Mutating a nanobody against a Flavobacteriales nucleotidyltransferase domain protein

The target is a nucleotidyltransferase domain-containing protein from Flavobacteriales: MSQVKMESIWQHELVLPYILNELRRKIEDITPVRKIVLYGSRARTPIENWEKLNGKDWDVVIICDFPITNTHIWTRDLNYHIDLLVTTQEKINHFEKRNVPLLELFPTNKLEITKIKTYGKHI

The starting nanobody is: EVQLVESGGGLVQPGGSLRLSCAASGRTSSLGAMAWYRQAPGKGRELVAGILKYDITNYADSVKGRFTISRDNAKNTLYLQMNSLRPEDTAVYYCAARLSGRRPRNPLDPDSMDYWGQGTLVTVSS

Computed backbone of the complex, before any changes:
């Protein structure tokens, strides 16, 4: 991969399909997935500015009815770093009350809704 | 159908180690989860450790750092390495397994398990 050329590809075009399709499917083989959210810099930053975040961690929470530890088996060996927490709604409720910015990707992909509104759209 | 047979129990002094084995036979490729439970005399059955799809493991707090669950897929055998044993670890240890098509909310809920072994006794006493 050319460093210049491949680095100009939007990193989220690689990471989001992994999170929403492959990672979700692997976890659903164990226990139902209730919600997937981003936190950290990508939850605080409009998607049009995410290219400035290339190389930074992807902070992901997956909410299930059963917490899963040892999640690095799904995040190691990637060309990007996902800081993954798989936990329960009860454990995350405390953080949501503190108004920590969260961006829901599943079951409602608020990023896609925002993109549609932002770009107006593509005739 | 699946059969589970435990072995490796016995008498051991506090601080000692044992390795339990659970040999699975039959249609073992259909299993999605396996776990060890234990039942002390007069007590309820409790989870010790489970191993799920993708080798995701989960341990009861009382055994974390002392016990290690593992499996050998070539031998269709589940193991429980028990180190630093304590008298309160005395119990009959049961191997259990669940078919892969089921996805319960708690994947290590004993009520979700389809197959059980007969158990192996572990006694920790001086």
């Amino acid at each position: 991969m050319s460093q210049v050329k491949m680095e100009s590809i939007w990193q989220h075009e690689l990471v989001l399909p992994y999170i929403l399709n492959e990672l979700r499917r692997k976890i659903e083989d164990i226990t139902p997935v209730r919600k997937i959210v981003l936190y950290g810099s990508r939850a605080r930053t409009p998607i049009e500015n995410w290219e400035k975040l290339n190389g930074k961690d992807w902070d992901v929470v997956i909410i299930c009815d059963f917490p899963i530890t040892n999640t690095h088996i799904w995040t190691r060996d990637l060309n990007y770093h996902i800081d993954l927490l798989v936990t329960t709604q009860e454990k995350i409720n405390h953080f949501e009350k503190r108004n920590v910015p969260l961006l829901e990707l599943f079951p409602t992909n608020k990023l896609e809704i925002t993109k549609i509104k932002t770009y107006g759209k593509h005739i | 159908e699946v059969q589970l047979v435990e072995s490796g129990g016995g008498l051991v002094q506090p601080g000692g180690s044992l390795r339990l084995s659970c040999a699975a036979s039959g249609r073992t490729s259909s299993l999605g989860a396996m776990a060890w439970y234990r039942q002390a005399p007069g007590k309820g059955r409790e989870l010790v450790a489970g191993i799920l799809k993708y080798d995701i493991t989960n341990y009861a707090d009382s055994v974390k750092g002392r016990f290690t669950i593992s499996r050998d897929n070539a031998k269709n055998t589940l193991y429980l390495q028990m180190n630093s044993l304590r008298p309160e670890d005395t119990a009959v240890y049961y191997c259990a397994a669940r078919l892969s098509g089921r996805r319960p909310r708690n994947p290590l809920d004993p009520d979700s398990m389809d197959y059980w072994g007969q158990g192996t006794l572990v006694t920790v006493s001086s």

Residues are numbered sequentially along each chain, not by an antibody scheme. The site on the target combines helices and loops, with hydrophobic Ile30, Phe66, Ile68, Ile73 and Trp74 beside charged Lys26, Glu28 and Asp29. The nanobody reaches it with two of its binding loops, CDR2 and CDR3.

All structures here are computed rather than measured, as is every verdict on binding. Each mutant is compared with the parent, the best design so far.

What does I56P do in CDR2?

Result: Predicted binding is weaker. The binder's Ile56 rests against the target's Ile30, Ile68, Ile73 and Trp74, whereas the mutant cannot be placed reliably. Proline restricts the backbone and lacks an amide hydrogen, so it may distort the loop.

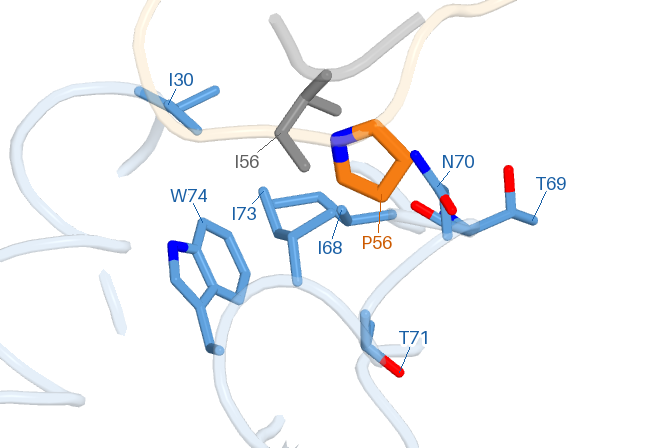
I56P overlaid on the parent's pose, with the old side chain gray, the new one orange and target residues, including Ile30, Ile68 and Trp74, blue. The close-ups each come from a single predicted structure, whose polar contacts are dashed; the description keeps to bonds found in a majority of the models.

How does K53W/Y54K/N58W/R105N, spanning both loops, fare?

Result: The calculation disfavors it. In the parent, Lys53 forms a salt bridge and Tyr54 a hydrogen bond with target Asp29, Asn58 touches target Phe66, and Arg105 pairs with target Asp65. Giving up both charge pairs may be costly, but the mutant has no dependable pose in which to check this.

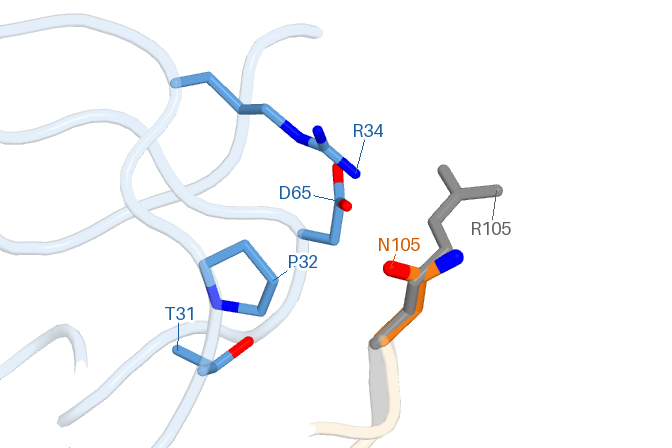
R105N overlaid on the parent's pose, near target Thr31, Pro32, Arg34 and Asp65.

What about I56Y/P104M/R105N/N106F, mostly in CDR3?

Result: This mutant is predicted to bind worse, and its placement is uncertain. Tyrosine adds bulk at the hydrophobic patch, methionine replaces a rigid proline that grazes target residues 30 to 32, and phenylalanine replaces an asparagine lying against target Phe66. The Arg105 salt bridge is again removed, though no single mutation can be blamed.

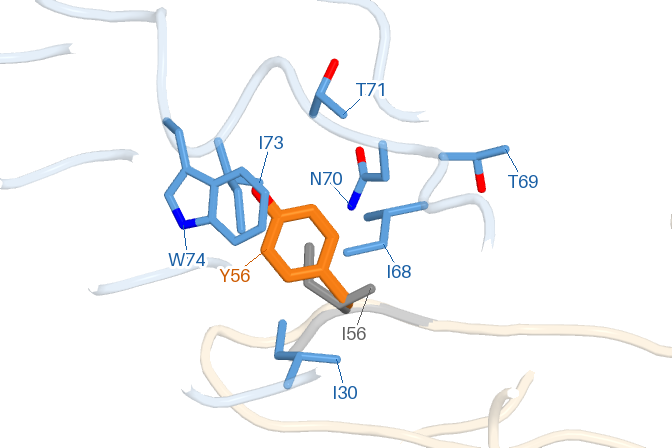
I56Y overlaid on the parent's pose, among target Ile30, Ile68, Ile73 and Trp74.

Does Y54D/R105K help or hurt?

Result: The pair is predicted to be harmful, and no trustworthy pose emerges. Lysine keeps the positive charge that faced target Asp65. Aspartate, however, puts a negative charge where Tyr54 hydrogen-bonded to target Asp29, so repulsion is one plausible cause.

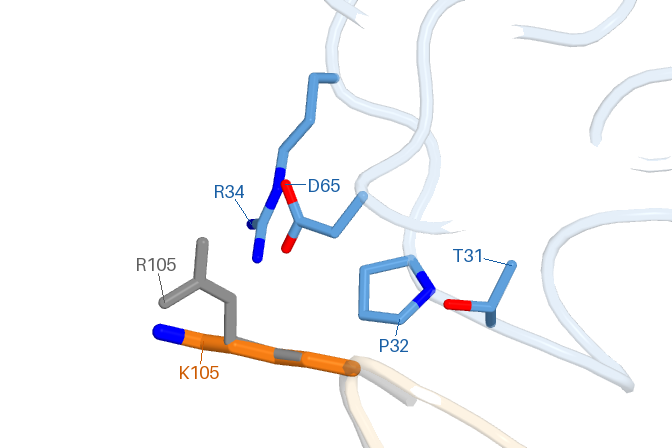
R105K beside target Thr31, Pro32, Arg34 and Asp65.

What follows from N58Y/M113F, which adds an aromatic ring to each loop?

Result: Predicted binding is stronger, and this mutant becomes the parent. Tyr58 keeps the contact that asparagine had with target Phe66 and, with its longer reach, hydrogen-bonds to the backbone of target Pro67 and Thr69. Elsewhere, the binder's Arg103 gains a salt bridge to target Glu28, while Leu52 and Ile56 lose some hydrophobic contact. Position 113 has no lasting contact before or after, so Tyr58 is the likelier contributor, although it is not tested alone.

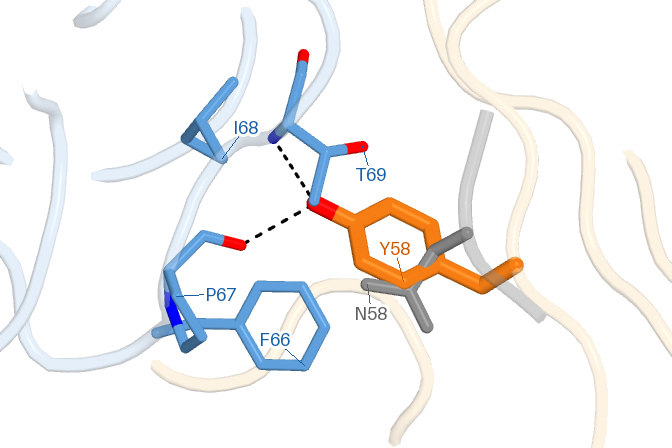
N58Y with target Phe66, Pro67, Ile68 and Thr69.

How does L31F/N106G, in CDR1 and CDR3, compare?

Result: By the model, it is less likely to bind. Neither side chain at position 31 engages the target consistently. Asn106 lay against target Phe66, which glycine hardly reaches, and the binder's Tyr58 loses both its Phe66 contact and its bond to target Thr69. Glycine may loosen this part of the interface.

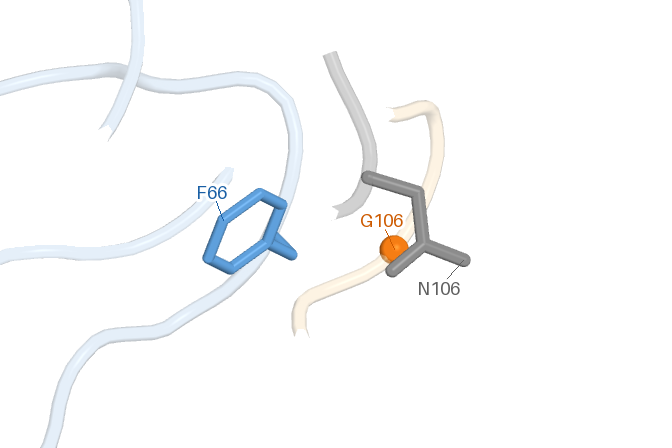
N106G next to target Phe66.

What happens with L52E/K53R/Y54W/L108F?

Result: It is predicted to bind far worse, with no reliable placement. Glutamate brings a charge to where Leu52 skimmed the target's hydrophobic Ile30. Tryptophan lacks the hydroxyl of Tyr54, which bonded to target Asp29, while the other mutations enlarge the side chains meeting target Asp29 and Phe66. Any of these could spoil the fit.

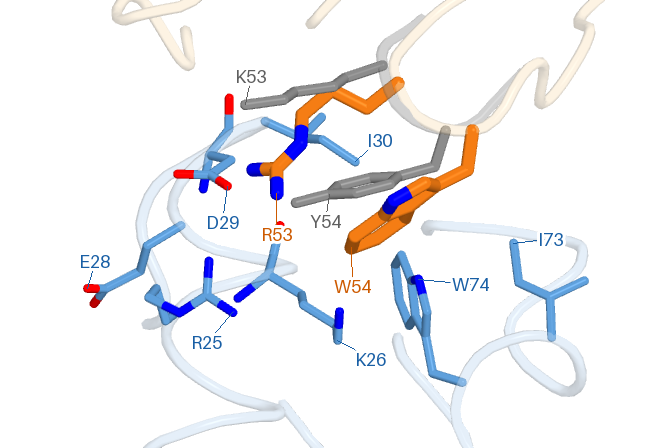
Y54W and K53R overlaid on the parent's pose, near target Lys26, Asp29, Ile30 and Trp74.

And N106V/P107W, at neighboring CDR3 positions?

Result: The calculation strongly disfavors it and finds no convincing pose. Both original residues touch target Phe66, and Pro107 also meets target Ile30. Exchanging a compact, rigid proline for tryptophan could both crowd this surface and reshape the loop.

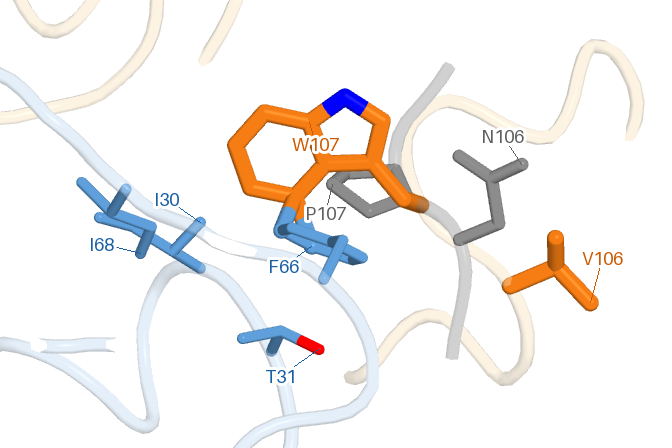
P107W and N106V with target Ile30, Thr31, Phe66 and Ile68.

What does L31F do on its own?

Result: It is predicted to be helpful and is carried forward. Phe31 makes no stable contact with the target, and the binder's Arg103 loses its touch on target Pro32, so the contacts do not explain the gain. Because L31F/N106G came from the same parent, the comparison points to N106G as the harmful member of that pair.

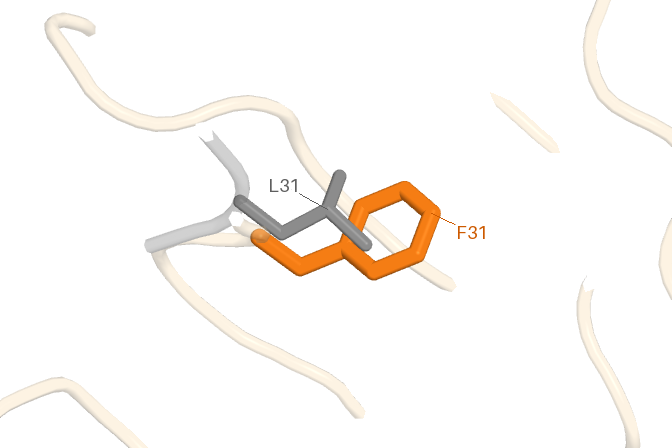
L31F, with no target residue near enough to draw.

How does Y54E/R103K turn out?

Result: Predicted binding is much weaker. Tyr54 lay against target Lys26 and Trp74 and bonded to Asp29, whereas Glu54 makes only a hydrogen bond to Trp74. Lys103 touches target Glu28 and Asp29 but lacks arginine's salt bridge to Glu28. An acid at 54 may again suit this acidic edge poorly, and keeping the charge at 103 does not guarantee keeping its interaction.

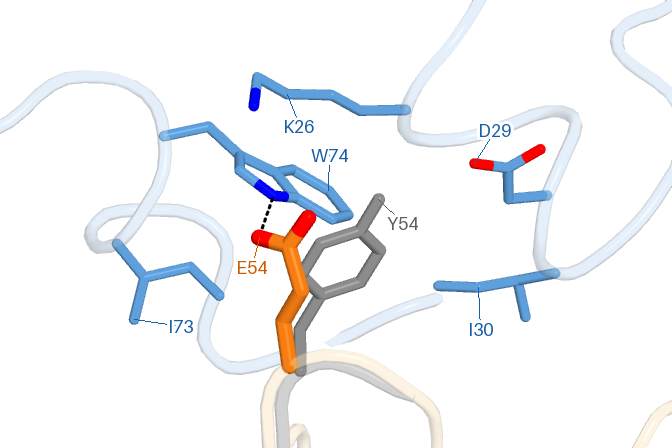
Y54E among target Lys26, Asp29, Ile30 and Trp74.

What is the effect of Y54W/P107L?

Result: The model rates this mutant far less likely to bind and cannot settle on its position. Tryptophan stays aromatic but may not reproduce tyrosine's bond to target Asp29. Leucine stays hydrophobic but gives up proline's rigidity beside target Ile30 and Phe66. Their effects cannot be separated.

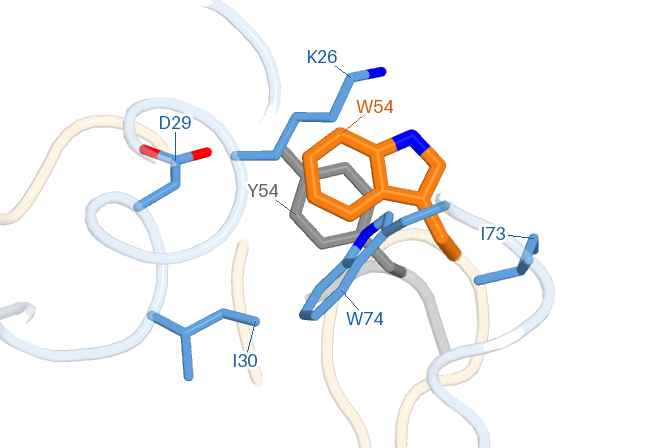
Y54W among target Lys26, Asp29, Ile30 and Trp74.

Where does T28I/A33M/L52F/I56A, in CDR1 and CDR2, lead?

Result: It is predicted to bind better and becomes the parent. Phe52 sits against target Ile30 and Phe66, where leucine only brushed Ile30. Ala56 keeps contact with target Trp74 but lets go of Ile68 and Ile73. The binder's Tyr54 gains hydrogen bonds to target Arg25 and Trp74, while Tyr58 loses its bonds to the target backbone. Growing one side chain while shrinking another may let CDR2 reseat itself, and Ile28 and Met33, without persistent target contacts, could help indirectly.

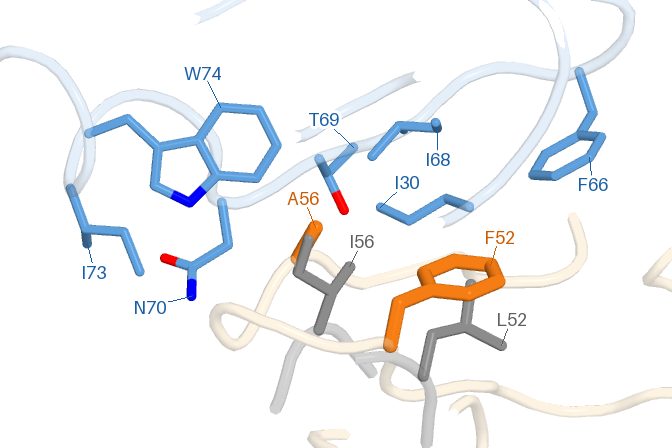
I56A and L52F with target Ile30, Phe66, Ile68, Ile73 and Trp74.

What does Y59L do, further along CDR2?

Result: It is predicted to be harmless but brings no clear gain, so the parent keeps Tyr59. Either side chain merely grazes target Thr69, which suggests that the interface depends little on this ring.

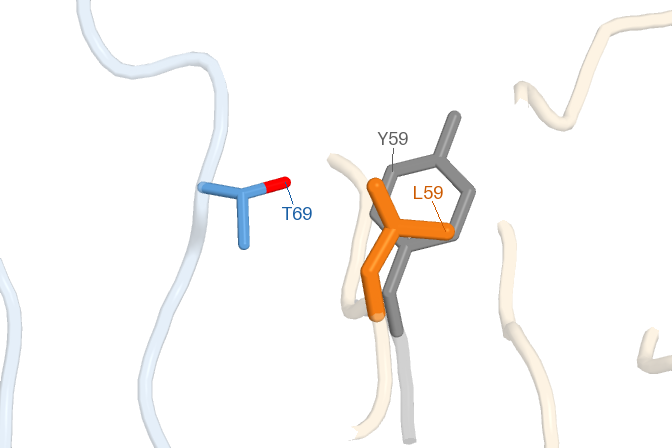
Y59L near target Thr69.

How does L99S/D114A, in CDR3, fare?

Result: The calculation favors it, and both mutations are kept. Neither position holds a contact with the target, before or after. Yet the binder's Arg103 gains a salt bridge to target Glu28, a hydrogen bond to that residue's backbone and contact with target Ile30. The pair may alter how the loop presents this arginine.

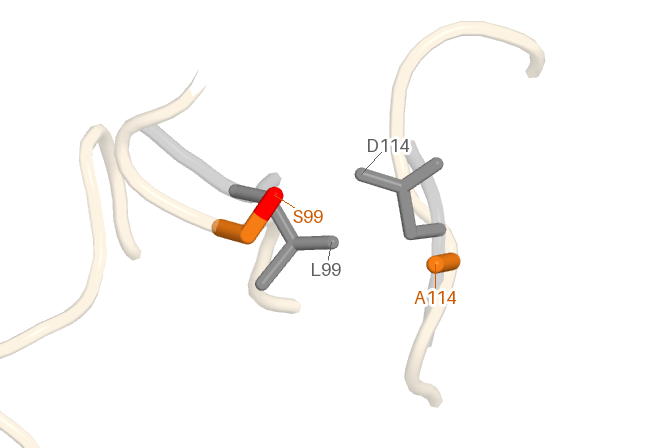
L99S and D114A, with no target residue near enough to draw.

What comes of placing valine in both loops, as Y58V/L108V?

Result: This mutant is predicted to bind much worse. Tyr58 covered target Phe66 and Pro67, which Val58 scarcely reaches, and Val108 loses leucine's contact with Phe66. The binder's Arg103 also slips off target Thr31 and Pro32. Valine appears too short for these positions.

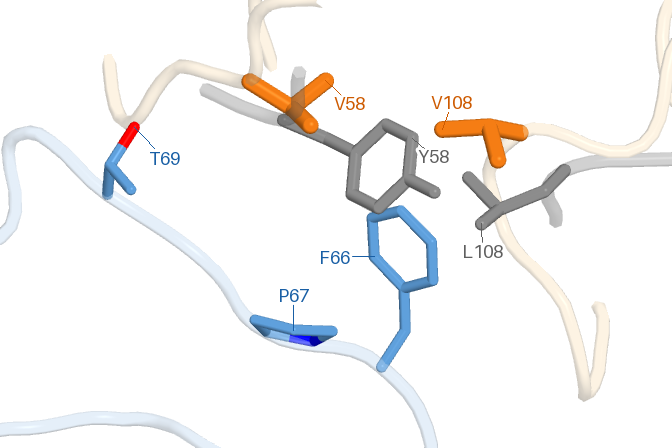
Y58V and L108V with target Phe66, Pro67 and Thr69.

The best design carries T28I/L31F/A33M/L52F/I56A/N58Y/L99S/M113F/D114A. It has a confidently modelled interface and is predicted to bind far better than the start. Its sequence is: EVQLVESGGGLVQPGGSLRLSCAASGRISSFGMMAWYRQAPGKGRELVAGIFKYDATYYADSVKGRFTISRDNAKNTLYLQMNSLRPEDTAVYYCAARSSGRRPRNPLDPDSFAYWGQGTLVTVSS

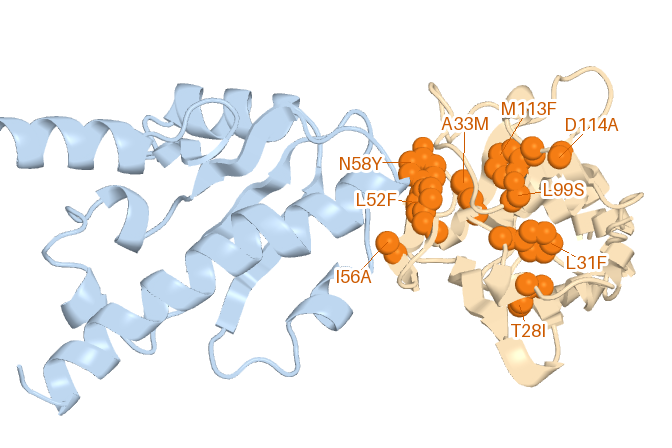
The final complex, with the target pale blue, the binder pale orange and side chains that differ from the start as orange spheres.

The predictions favor a binder that surrounds target Phe66 with aromatic and hydrophobic side chains: Phe52, which also reaches target Ile30, together with Tyr58, Pro107 and Leu108. At the charged edge, they favor tyrosine at 54, lying against target Lys26 and Trp74 while bonding to Arg25 and Asp29, and arginine at 103, pairing with target Glu28 and bonding to the nearby backbone. The binder's Asp55 and Thr57, never mutated, add hydrogen bonds to target Asn70 and Thr69, respectively. A small Ala56 is accommodated alongside Phe52, and positions away from the contact surface can matter too.

The predictions disfavor proline at binder position 56 and glycine at 106. On evidence from combined mutations only, they also argue against acids, lysine or tryptophan at 54, lysine at 103, larger replacements for Pro107, and short side chains at 58 and 108.